# A helical minibinder against a tetratricopeptide repeat surface

A protein surface that mixes hydrophobic side chains with charged ones poses a chemical problem. Covering the hydrophobic groups releases water and favors association, but covering a charge is costly unless something replaces the water around it. The target here, a tetratricopeptide repeat protein from Actinomycetes, presented such a mixture: leucines, isoleucines and a tyrosine lay along its helices among arginines and glutamates.

Target sequence: DEHPNTLTSRNNLAAAYHSAGRLTEAIELYEQNLTHRERILGNEHPDTLTSRNNLAGAYDSAGRLTEAIELYEQTLTHRERILGDEHPDTLNSRNNLATAYRSAGRLTEAIELYEQTLTAAERILGRRTPNTL

Starting binder sequence: MSSFRIFFNPADDDDDDDEEDVKEFAAVVLSIAVKFVRDVLKREDSSSSDDDSLKEVIEILERLLKILMSIISVLSS

Predicted starting complex, target first:
Amino acid sequence: DEHPNTLTSRNNLAAAYHSAGRLTEAIELYEQNLTHRERILGNEHPDTLTSRNNLAGAYDSAGRLTEAIELYEQTLTHRERILGDEHPDTLNSRNNLATAYRSAGRLTEAIELYEQTLTAAERILGRRTPNTL
Amino acid sequence: MSSFRIFFNPADDDDDDDEEDVKEFAAVVLSIAVKFVRDVLKREDSSSSDDDSLKEVIEILERLLKILMSIISVLSS
């Protein structure tokens, strides 16, 4: 039985390991959090998606690109459906997937995703600049 | 300089703690960055580029998009 604060603390420790290049330790902790959140909260819960995204980042850093891309694709698909194409979390997921595609040498696919992020950013700017008033 | 006077008119401009001015400035910078990135992408799309040139463009785009996402996060908070 794990308290939400314990999961947050484990995530922060995993992020520290990730930043230190201790990728095996980071991956182990991220996997534990993801498994717990999938079981308790379900696959579409925002916290589960965050855990999946963090694990994918650790896989990417470890050169486990097939695993990273799979998790990033899952996260992006859920966030696009739940949050929409212009939500900051969706844009973050799209950029993360694009970075994984670049790491895998899939450069055309990476460019396509970065262009989508750019287009969404222009729409967000249009809503915040005076030209739409 | 002999026109310096002891009395003060209310001058209440320098204590302007306006978060919305910061957001407007960030939006302008973001607009410029977005235009720059799109211009770079157009040049690469219209030329026959090799893999090394494409990788450099992608790395620049990645850096600019990280900055862009940071600005958008501030604007959304």

All structures and binding outcomes described here were computed, and none was measured. Each variant was made from the best design so far, called the baseline, and compared with it.

The 77-residue minibinder met the target with two helices. In the starting model, helix 1 lay against target E115, L118, E122 and L125. Helix 2 ran from target L107 and I111, past R102 and Y114, to P88, L91 and R128.

## Helix 2 and the edges of the interface

Mutations M69G and I72Q together reduced predicted binding. In the baseline, these residues late in helix 2 covered adjoining patches, M69 resting on target P88, L91 and N92, and I72 on target L91, A121 and I124. The variant could not be placed reliably on the target. Glycine removed a side chain and may have loosened the helix, while glutamine brought a polar amide to a hydrophobic patch, so either could have caused the loss.

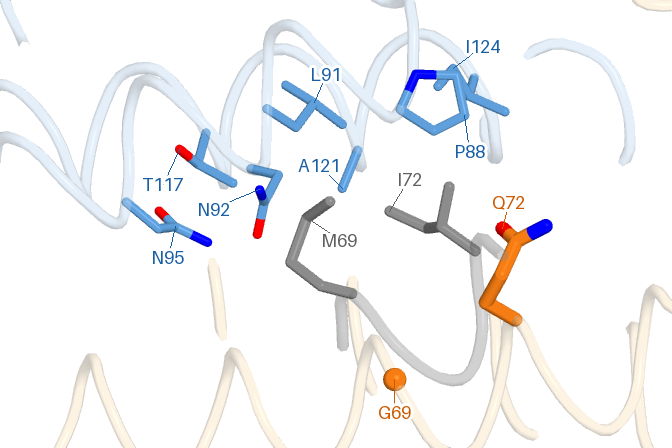
Binder mutations M69G and I72Q near target P88, L91, N92, A121 and I124, with old side chains in gray, new ones in orange and target residues in blue. Throughout, dashed lines are the polar contacts of just the one model drawn; some don't hold up in repeat predictions, and the text doesn't count them.

With A27Q and E62Y, predicted binding was essentially unchanged, and the pair was not kept. On helix 1, Q27 settled against target L125, which alanine had only grazed. On helix 2, E62 had formed a salt bridge with target R102 and a hydrogen bond to target Y114, whereas tyrosine lay against target T99. Binder E59 took up a salt bridge with R102, which may have compensated, although binder R38 lost its own with target E122.

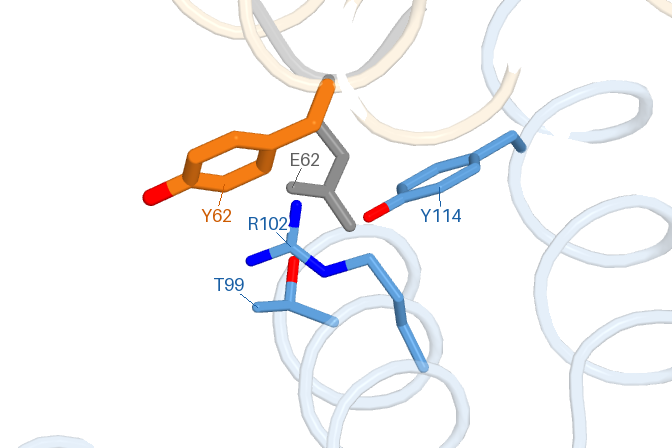
Binder mutation E62Y beside target T99, R102 and Y114.

L75Y, near the end of helix 2, was predicted to be harmless but brought no gain. Leucine had leaned on target R128, and the larger ring reached target L125 as well. The binder shifted, gaining some contacts and losing others, including that between binder M69 and target N92. This edge apparently had room for a ring without rewarding it, and leucine stayed.

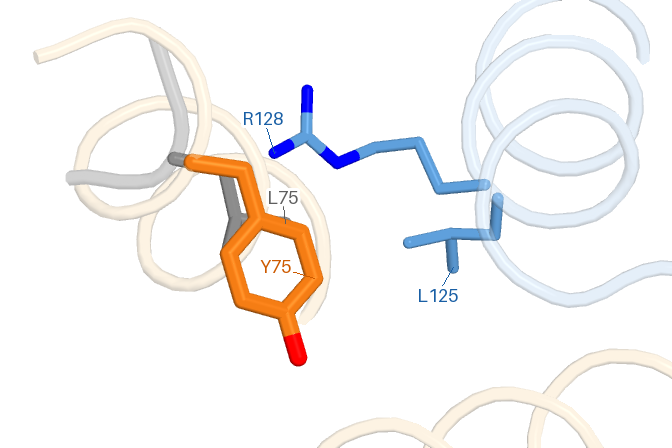
Binder mutation L75Y beside target L125 and R128.

Combining I58P with E62T gave a large predicted loss. I58 had fitted against target R102, L107 and I111, one helical turn from the polar contacts of E62, and no dependable bound arrangement emerged without them. Proline, lacking a backbone amide hydrogen, probably disturbed helix 2, while the short, neutral threonine could not have formed the salt bridge. Their separate effects were not resolved.

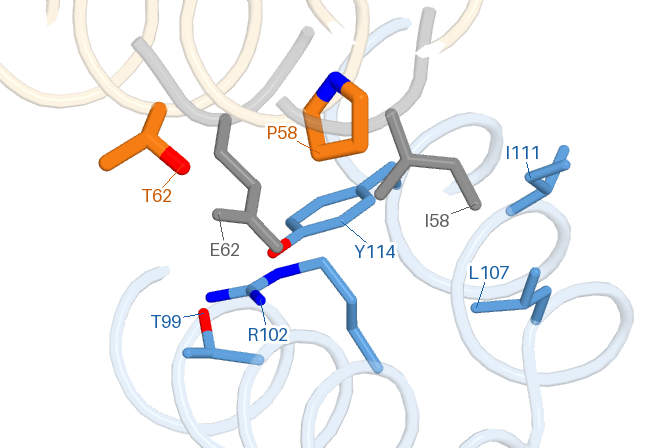
Binder mutations I58P and E62T, with the variant laid onto the baseline pose, near target R102, L107, I111 and Y114.

L41I on helix 1 scored about level with the baseline and was set aside. Both isomers rested against target E115, suggesting that this contact was indifferent to where the side chain branched.

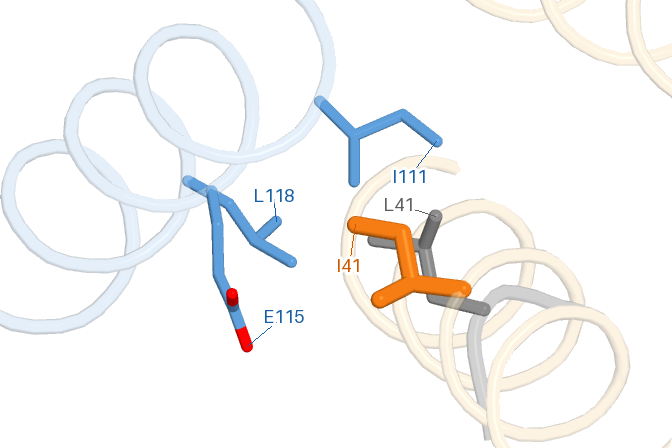
Binder mutation L41I near target I111, E115 and L118.

## The salt bridges and the outer surface

The variant carrying R38A and I58K scored below the baseline. R38 on helix 1 had touched target L118 and paired with target E122, an ionic interaction unavailable to alanine. Lysine at position 58 put a positive charge where isoleucine had met target L107, I111 and the positively charged R102. Both changes were plausible liabilities, but the variant's placement was too uncertain to distinguish them.

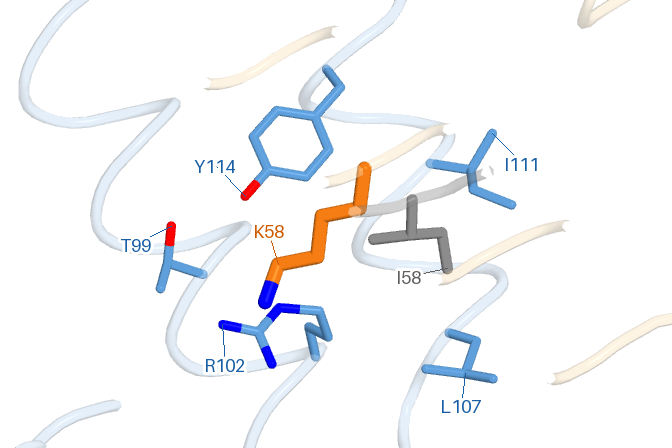
Binder mutation I58K, with the variant laid onto the baseline pose, near target R102, L107 and I111.

S73A made no appreciable difference to predicted binding and was not retained. Neither serine nor alanine at this helix 2 position held a consistent contact with the target. Elsewhere, binder L65 lost touch with target T117, at no evident cost.

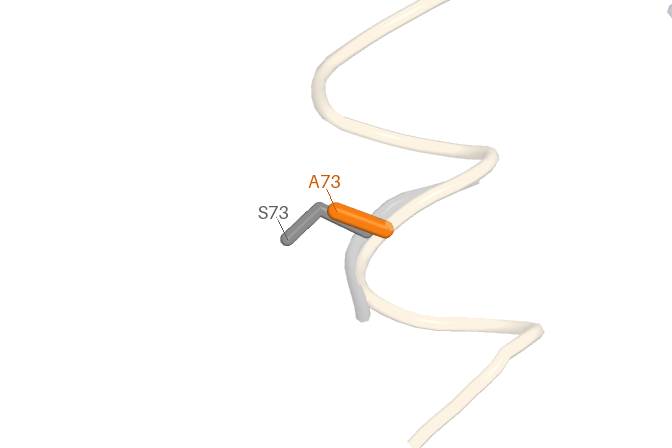
Binder mutation S73A, with no target residue near enough to be drawn.

E62K alone was expected to hurt badly. Glutamate had complemented target R102 and accepted a hydrogen bond from target Y114, and with lysine the model found no convincing way to seat the binder. Since neutral tyrosine had been tolerated here alongside A27Q, repulsion between lysine and R102 seemed a likelier explanation than the missing salt bridge alone.

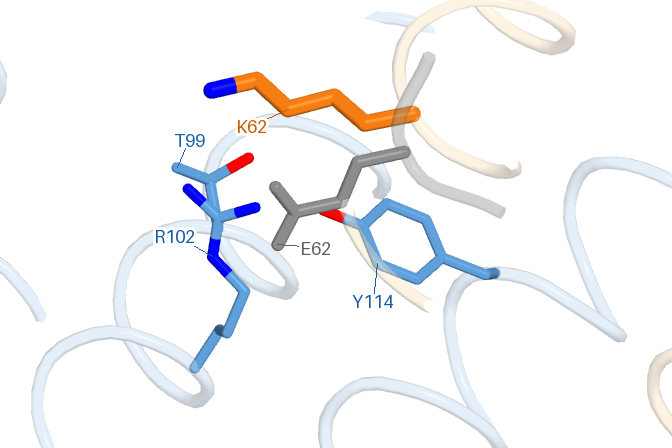
Binder mutation E62K beside target T99, R102 and Y114.

## The hydrophobic face around target Y114 and A121

L61E and L65M, in the middle of helix 2, were jointly predicted to be harmful. Both leucines had lain against target Y114, with L65 also reaching target T117. The variant yielded no trustworthy complex from which to read new contacts. One possible cost was stripping water from a carboxylate placed against an aromatic ring, though this pair alone could not assign the loss.

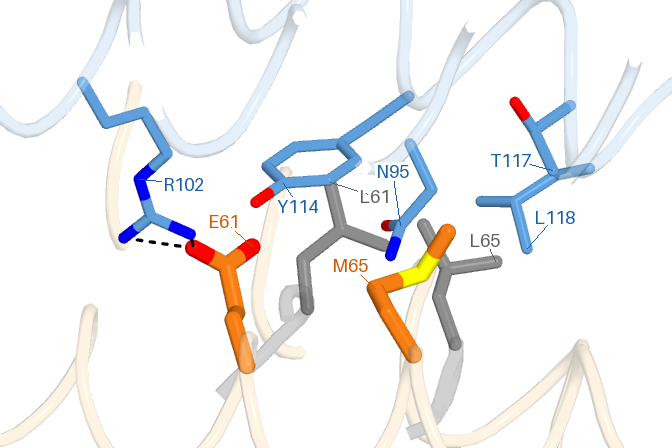
Binder mutations L61E and L65M near target Y114, T117 and L118.

Predicted binding held steady with I72V, so isoleucine remained. Although one carbon smaller, valine still met target L91, A121 and I124. Hydrophobic character may therefore have mattered more here than exact size.

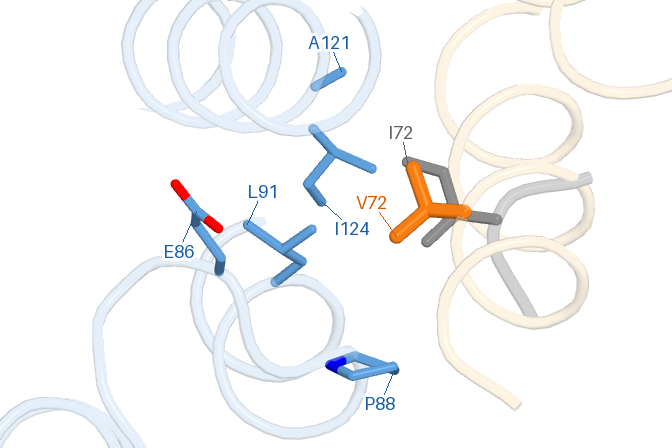
Binder mutation I72V among target L91, A121 and I124.

L65M on its own produced a large predicted gain and became the new baseline. Methionine kept leucine's contacts with target Y114 and T117 and added target L118, probably because its longer, flexible chain could follow the surface more closely. The binder also shifted: on helix 1, A26 reached target L125 and L30 reached target A121 and E122, while V34 left target E122 and V37 and R38 left L118. The benefit may thus have included a better seating of both helices. This result also pointed to L61E as the cause of the earlier pair's loss.

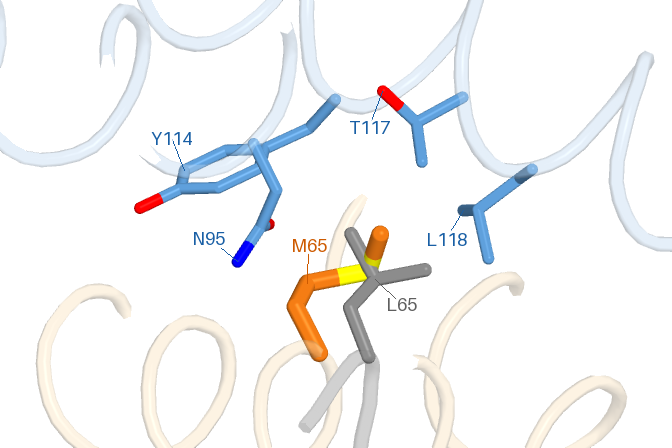
Binder mutation L65M beside target N95, Y114, T117 and L118.

Against this baseline, L61A with L64V left predicted binding about the same, and neither was adopted. Alanine gave up the contact with target Y114, while position 64 had no lasting target contact before or after. As the binder shifted, E20 formed a salt bridge with target R128, L30 met target L125 and V34 regained target E122. In exchange, binder A26, L30 and A33 parted from target L125, E122 and L118, respectively. Position 61 seemed to tolerate a smaller side chain better than a negative charge.

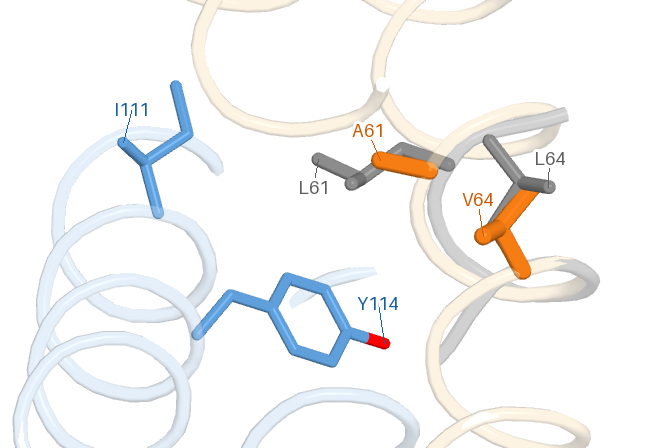
Binder mutations L61A and L64V near target I111 and Y114.

L61I with L68I improved predicted binding, and both joined L65M in the baseline. I61 preserved the contact with target Y114. Further along helix 2, L68 had brushed target L118, A121 and L125, whereas I68 brushed only L118. The binder shifted, with the same helix 1 contacts gained and lost as in the preceding variant, including the new salt bridge from binder E20 to target R128. Because that variant had brought no gain, the contacts did not explain this one, and neither isoleucine could be credited alone.

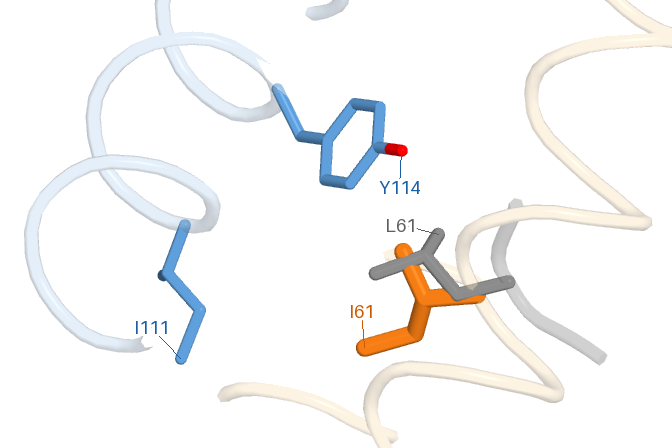
Binder mutation L61I beside target I111 and Y114.

## Helix 1 and the near end of helix 2

K23E and L54F together brought a predicted loss. K23 on helix 1 had made only glancing contact with target R128, and glutamate, despite its complementary charge, found no stable partner on the target. The salt bridge from binder E20 to R128 also disappeared. On helix 2, phenylalanine added target I111 to leucine's contact with target L107. Crowding of negative charges near E20 or an awkward fit of the ring could have been responsible.

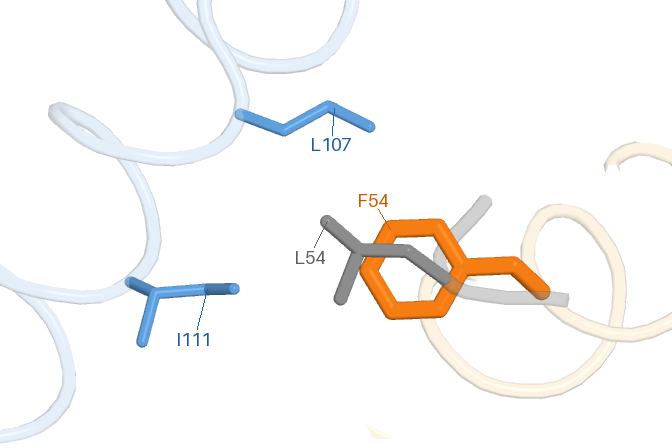
Binder mutation L54F beside target L107 and I111.

The variant with V34I and E62Q scored far below the baseline. V34 had sat on target L118 and E122, whereas isoleucine met target I111, Y114, E115 and L118 in a shifted complex. Binder L30 left target A121 and L125 for L118, and binder E20 lost its salt bridge. Glutamine at position 62 still touched target T99 but lacked glutamate's hydrogen bond to it, its contact with target Y114 and its salt bridge with target R102. Both the displaced helix and the lost polar contacts may have contributed.

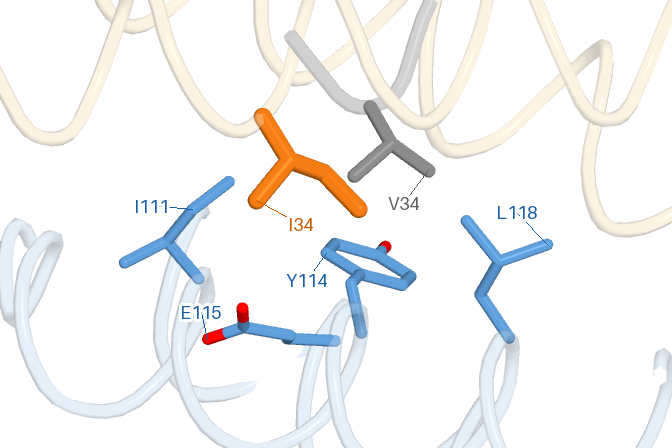
Binder mutation V34I, with the old binder laid onto the new pose, near target I111, Y114, E115 and L118.

S31L with V34I, both on helix 1, sharply reduced predicted binding. S31 had skimmed target L125, but leucine lay on target L118, while position 34 moved from target L118 and E122 to I111 and E115. Once more, binder L30 left target A121 and L125, and binder E20 lost target R128. The recurring displacement suggested that isoleucine was too bulky for valine's place, although V34I was never tested alone.

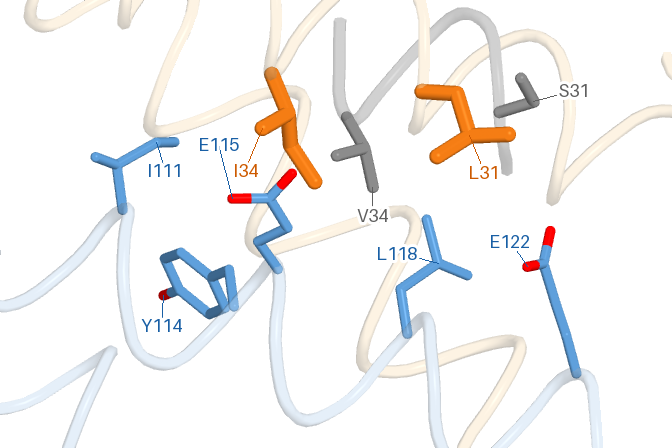
Binder mutations S31L and V34I, with the old binder laid onto the new pose, near target I111, E115, L118 and E122.

## The interface as a whole

The best design carried L61I, L65M and L68I. Its predicted binding was greatly improved over the start, and its interface was modelled with confidence.

Final binder sequence: MSSFRIFFNPADDDDDDDEEDVKEFAAVVLSIAVKFVRDVLKREDSSSSDDDSLKEVIEIIERLMKIIMSIISVLSS

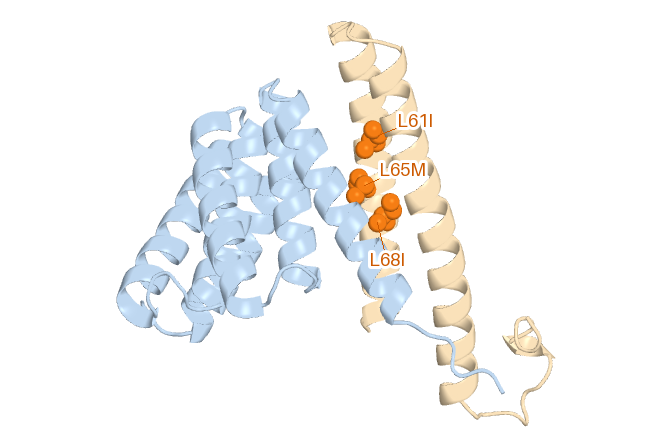
The whole final complex, with the target in pale blue, the binder in pale orange and side chains that differ from the start as orange spheres.

The predictions favored a hydrophobic stripe along binder helix 2, with L54 and I58 on target L107, I61 on target Y114, and M69 and I72 around target L91. The clearest preference was for flexible methionine at binder position 65, spanning target Y114, T117 and L118. Isoleucines at 61 and 68 helped as a pair, while binder positions 41, 72, 73 and 75 accepted the substitutions tried without benefit.

On helix 1, the favored arrangement placed L30 on target A121 and L125, and the compact V34 and V37 on target L118. Complementary charges bordered this core, with binder E62, R38 and E20 paired to target R102, E122 and R128, respectively.

The predictions argued most directly against a positive charge at binder position 62. With less certainty, because the mutations came in pairs, they also disfavored charge at 58 or 61, proline or glycine within helix 2, a polar side chain at 72, and added bulk at 31 and 34.